# Designing a nanobody against TrbI

A binder for this site on TrbI, a type-F conjugative transfer system protein from the Telluria group, has to handle two kinds of chemistry at once. The helices display phenylalanines, leucines and alanines that favor burial, alongside glutamates and arginines that need water or a polar partner. The problem is to cover the oily surface without stranding the charges.

The target sequence: MNAHLTCIAASLACSAGLLAAYDTLVARPARTIGVVDTLAVFRAEEERLAALMTSEMSSQQRERISADAQRFASAFPAALEQIAAHCRCVVIERTALIGTPPHLVDLTPELRKRMGQQ

The starting nanobody: QVQLVESGGGLVQPGGSLRLSCAASGIILPFYNTGWYRQAPGKQRELVARSIFGVITDYADSVKGRFTISRDNDKSTVYLQMNSLKPEDTAVYYCNIQAAVPLPGLVPESWGQGTQVTVSS

Every structure and outcome here is a computational prediction, and no binding has been measured. Residues are numbered sequentially along each chain, not by an antibody scheme.

At the start, all three binding loops touch TrbI. CDR1 lies around target L39, CDR2 covers the area around target L49 and reaches R62, and CDR3 sits by target F76. From the nanobody's framework, R71 forms a salt bridge and N73 a hydrogen bond with target E46. Each step makes one mutation in the working design, the best nanobody so far.

1. F31G, in CDR1, is predicted to bind better. The phenylalanine rests against target T38, L39 and F42; glycine gives up that packing and forms a backbone hydrogen bond to target E46. Nearby, binder P30 trades target L39 for R43. Removing the ring may let the backbone approach the glutamate, giving the charge a polar partner. F31G joins the working design.

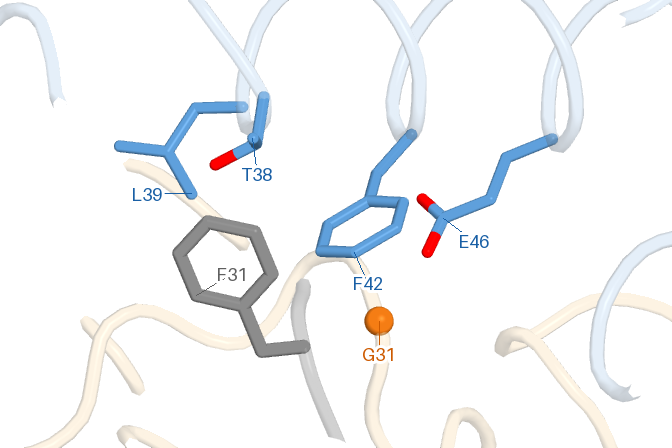
F31G with target T38, L39, F42 and E46, showing the old side chain in gray, the new residue in orange and target residues in blue. In every panel, a dashed line is a polar contact in that particular model; a bond that most other predictions lack is treated as absent in the text.

2. P30A, next door in CDR1, is expected to hurt. Alanine touches target R43 just as proline does, so the contacts do not explain the loss. Proline's ring restricts the backbone, which may be useful beside a flexible glycine. P30 stays.

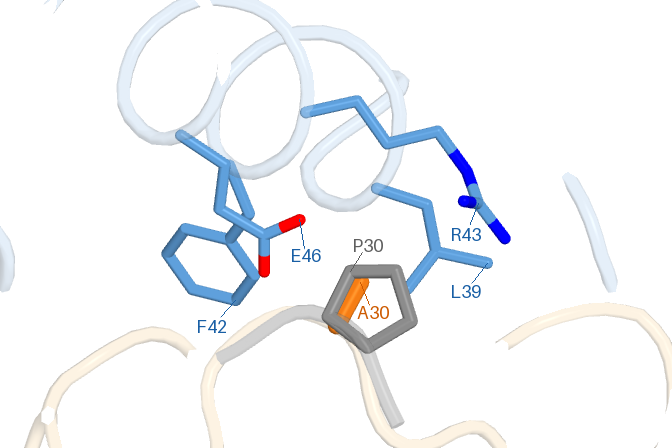
P30A with target L39, F42, R43 and E46.

3. With F53V in CDR2, the nanobody is predicted to bind far worse. The phenylalanine spans target E46, L49, A69, F72 and A73, whereas the valine variant cannot be placed reliably on TrbI. A short, branched side chain probably cannot fill the space of a broad ring. The mutation is dropped.

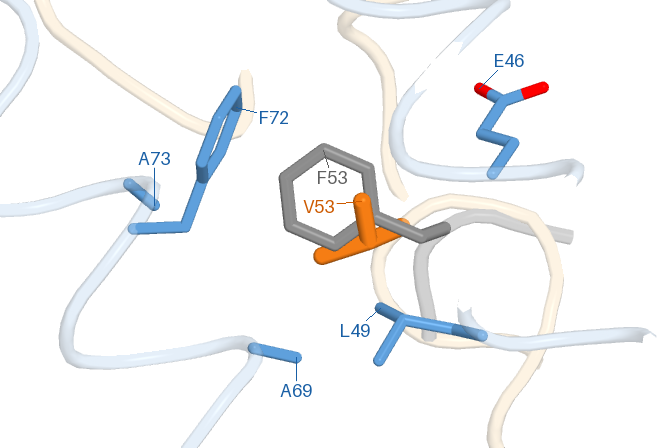
F53V among target E46, L49, A69, F72 and A73.

4. I56W, also in CDR2, is expected to hurt badly. Isoleucine fits against target I65 and S66, but with tryptophan no dependable arrangement of the complex emerges. The double ring may be too bulky here, though there are no trustworthy new contacts to confirm it. I56 remains.

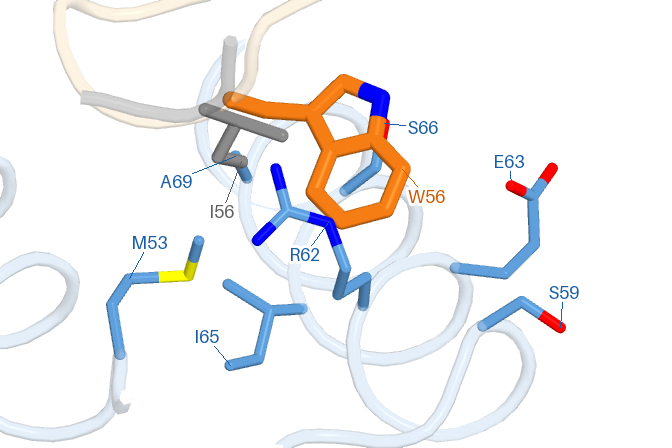
I56W with nearby target residues, including M53, R62, I65 and S66.

5. The neighboring CDR2 mutation, T57W, is predicted to bind much worse. The backbone of T57 hydrogen-bonds to target R62, which tryptophan only grazes. Target E46 also loses its bond to binder G31 and its contact with V55, while gaining a bond to binder N73. A side chain can evidently matter even where the backbone makes the contact, perhaps by positioning the loop. Threonine is kept.

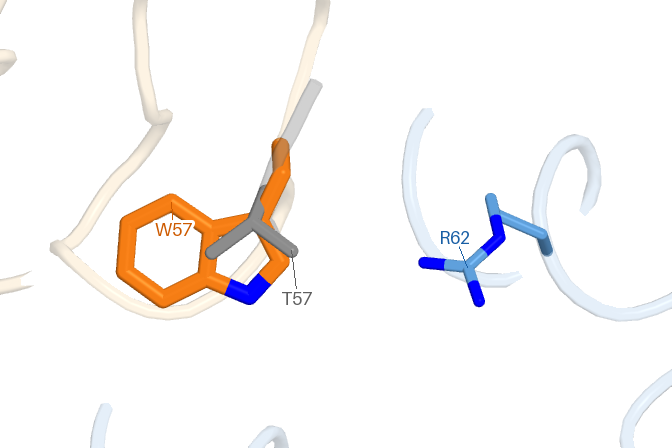
T57W beside target R62.

6. I56M is expected to hurt considerably. Methionine keeps this CDR2 position's contacts with target I65 and S66 and extends to M53 and R62. Elsewhere, however, binder G31 loses its hydrogen bond and binder P102 leaves target P77. The longer chain may gain local packing at the expense of how the whole nanobody sits, and it is not kept.

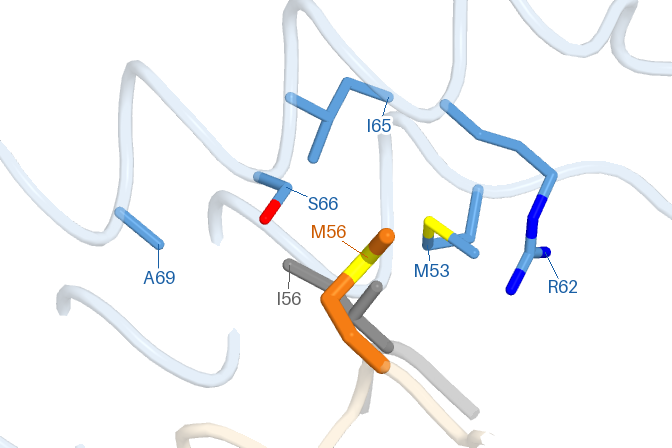
I56M with target M53, R62, I65, S66 and A69.

7. F53Y adds a hydroxyl to the CDR2 ring and is predicted to bind far worse. Tyrosine still meets target E46, L49, A69 and F72, but not A73, and binder G31 and V55 lose their hold on E46. A hydroxyl is costly to bury without a partner, and making room for it may disturb the neighbors. The working design is unchanged.

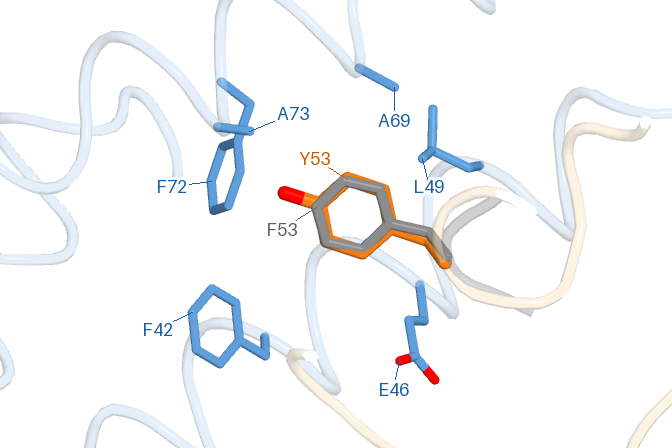
F53Y among target F42, E46, L49, A69, F72 and A73.

8. At the same position, F53I is expected to hurt severely. The ring's contacts, from target E46 across to A73, give way to a complex too uncertain to interpret. Isoleucine is strongly hydrophobic, so this result, with valine's, suggests that the site needs a ring's size and flatness as well as its oiliness. F53 stays.

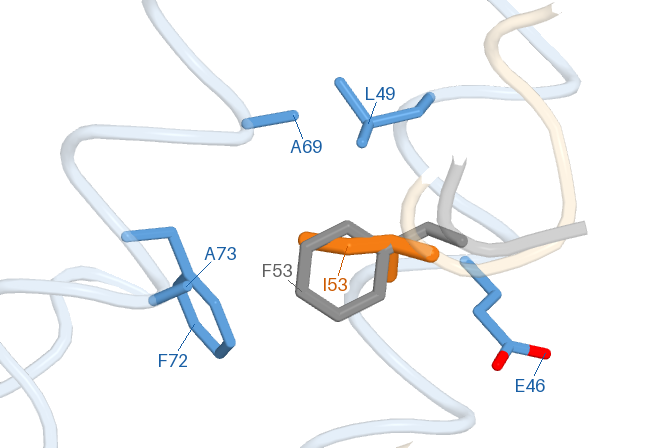
F53I with target E46, L49, A69, F72 and A73.

9. In CDR3, A100P is predicted to bind much worse. Alanine only brushes target A73; proline lies against target F42, and the nanobody shifts on the site. Binder Y32 takes over from I28 at target L39, while binder V55 loses target E46. Proline's backbone constraint may force a less favorable fit despite the new contacts. It is set aside.

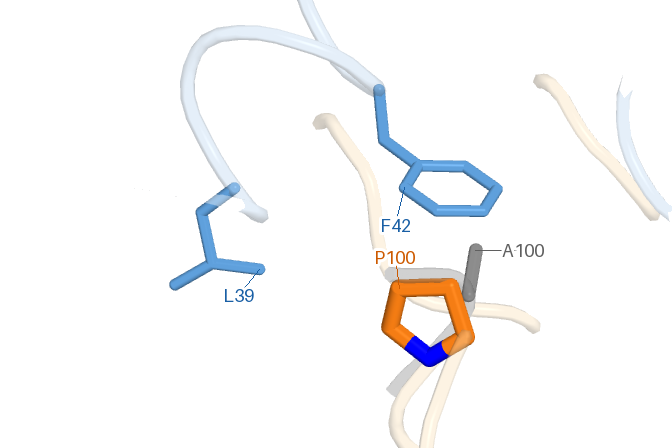
A100P with target L39 and F42, the old binder overlaid on the new pose.

10. L29W, in CDR1, is expected to hurt. Leucine makes only glancing contact with target E46, and tryptophan does little more with L39 and R43. Binder P30 picks up target F42 and E46, but binder F53 loses A73. The large ring seems to find no surface to bury itself against, and leucine is retained.

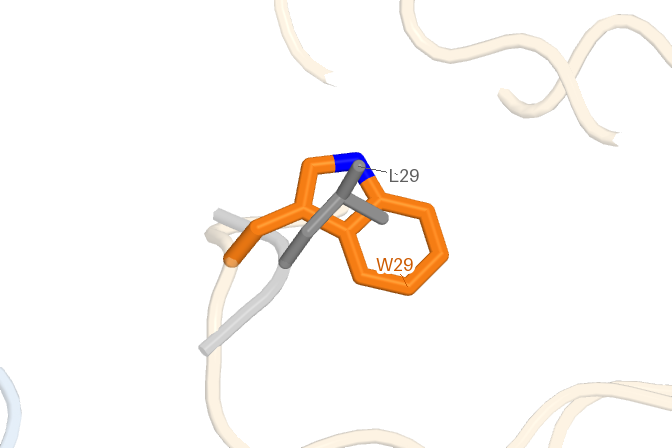
L29W, with no target residue close enough to be drawn.

11. A nanobody carrying V101L in CDR3 is predicted to bind far worse. Valine nestles among target F42, A73 and F76, while the leucine variant has no convincing position on TrbI. Leucine is one carbon larger and branches farther from the backbone, which may be too much for a snug site. V101 remains.

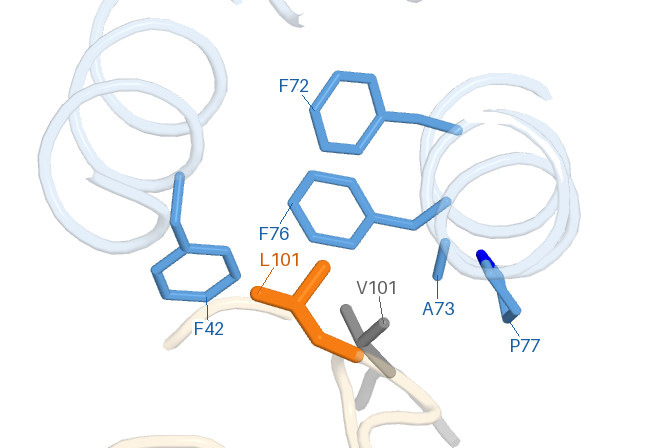
V101L among target F42, F72, A73, F76 and P77.

12. L106F, farther along CDR3, is expected to hurt. Phenylalanine settles against target F42, which leucine scarcely reaches, but the bond between binder G31 and target E46 disappears. Pairing the aromatic rings apparently does not repay the disturbance elsewhere, and the mutation is dropped.

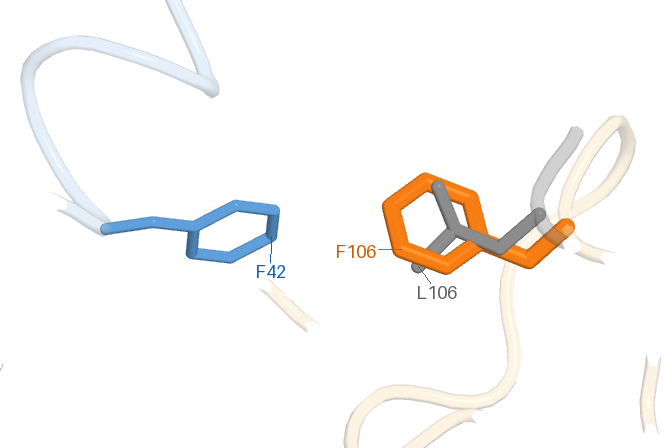
L106F beside target F42.

13. L103H, in the same loop, is predicted to bind better. Leucine touches target F76, P77 and L80, whereas histidine keeps only F76. Other binder residues adjust: V101 gains target F72, P102 gains A73, and F53 exchanges A73 for E45. A flat, more polar ring may suit the edge of this hydrophobic patch and let the loop settle closer. L103H joins F31G in the working design.

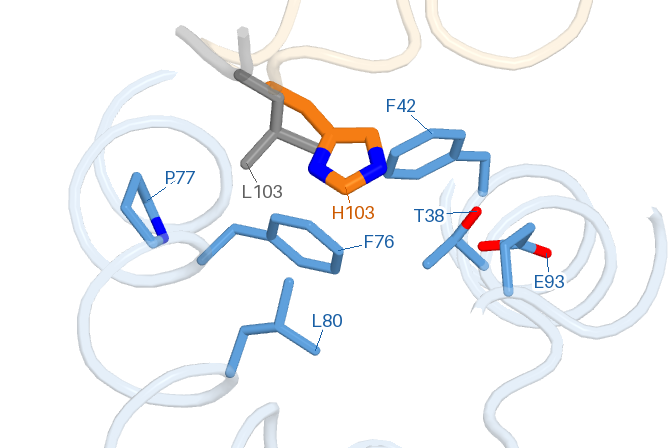
L103H with target T38, F42, F76, P77, L80 and E93.

14. V101Y is expected to hurt greatly. This CDR3 valine now contacts target F42, F72, A73 and F76, and with tyrosine the complex can no longer be modelled with confidence. As with leucine, the likely trouble is too much bulk among the target's rings. Valine is kept.

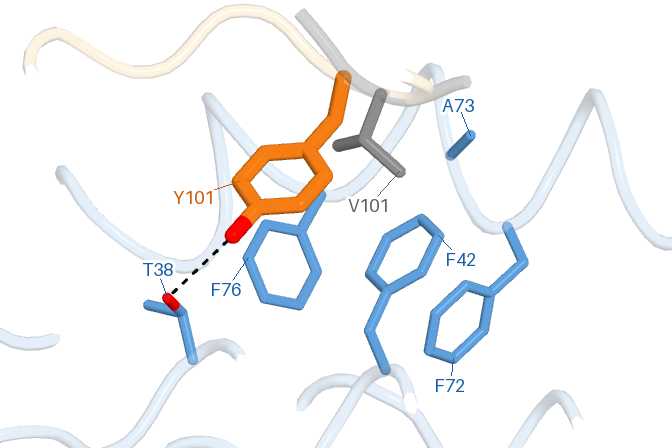
V101Y with target T38, F42, F72, A73 and F76.

15. F53Y, now made alongside L103H, is predicted to bind far worse. The CDR2 ring holds on to target E45, L49, A69 and F72 but loses E46. Binder G31 again loses its bond to that glutamate, although binder N73 gains one. The same outcome in both backgrounds points to the hydroxyl itself, and phenylalanine stays.

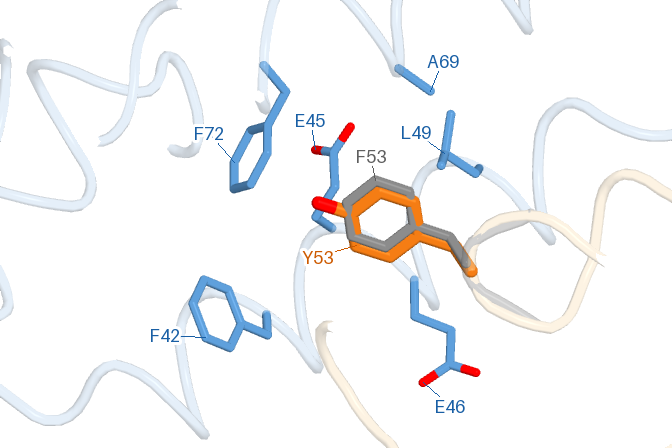
F53Y among target F42, E45, E46, L49, A69 and F72.

16. A100M, in CDR3, is expected to hurt badly. Methionine lies against target A69 and A73, where alanine hardly reaches A73. Yet binder V101 loses target F72, P102 loses A73, and G31 loses its bond to E46. The longer side chain may prop the loop away from its preferred fit. A100 is retained.

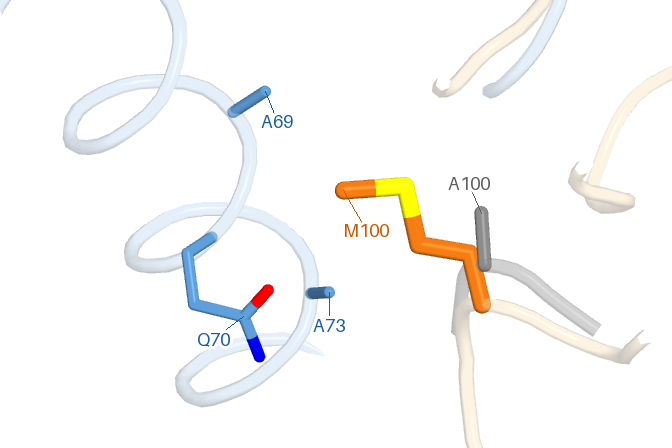
A100M with target A69, Q70 and A73.

The best design overall is F31G/L103H. It is predicted to bind better than the starting nanobody, with moderate confidence in its modelled interface.

Its sequence: QVQLVESGGGLVQPGGSLRLSCAASGIILPGYNTGWYRQAPGKQRELVARSIFGVITDYADSVKGRFTISRDNDKSTVYLQMNSLKPEDTAVYYCNIQAAVPHPGLVPESWGQGTQVTVSS

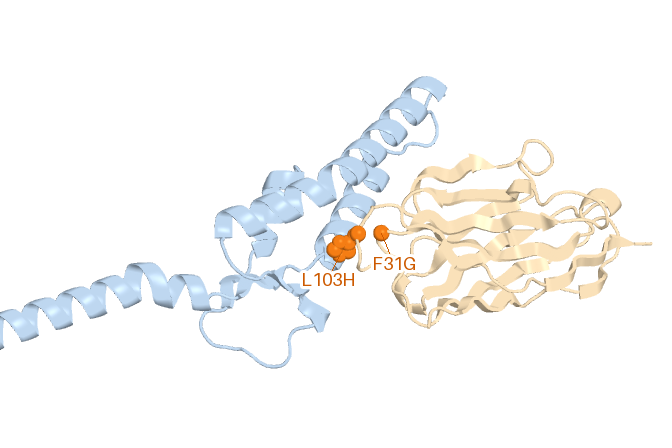
The whole final complex, with TrbI in pale blue, the nanobody in pale orange and the F31G/L103H positions as orange spheres.

For this target, the predictions favor closely fitted hydrophobic side chains at binder positions 53 and 101. Position 53 does best with phenylalanine against target L49, A69 and F72; smaller aliphatic residues and tyrosine all fare far worse. Position 101 prefers compact valine to leucine or tyrosine among target F42, F72 and F76. Around these, the favored binder residues are isoleucine at 56 against target I65, a small alanine at 100, and histidine over leucine at 103 beside target F76.

The predictions also favor polar partners for the target's charges. Binder G31, next to a rigid P30, offers its backbone to target E46 alongside the salt bridge from binder R71, and the backbone of binder T57 meets target R62. What they discourage is adding bulk simply to touch more surface. Larger side chains at binder positions 29, 56, 57, 100, 101 and 106 are all expected to hurt, and several of them gain a local contact while losing the backbone hydrogen bond to target E46.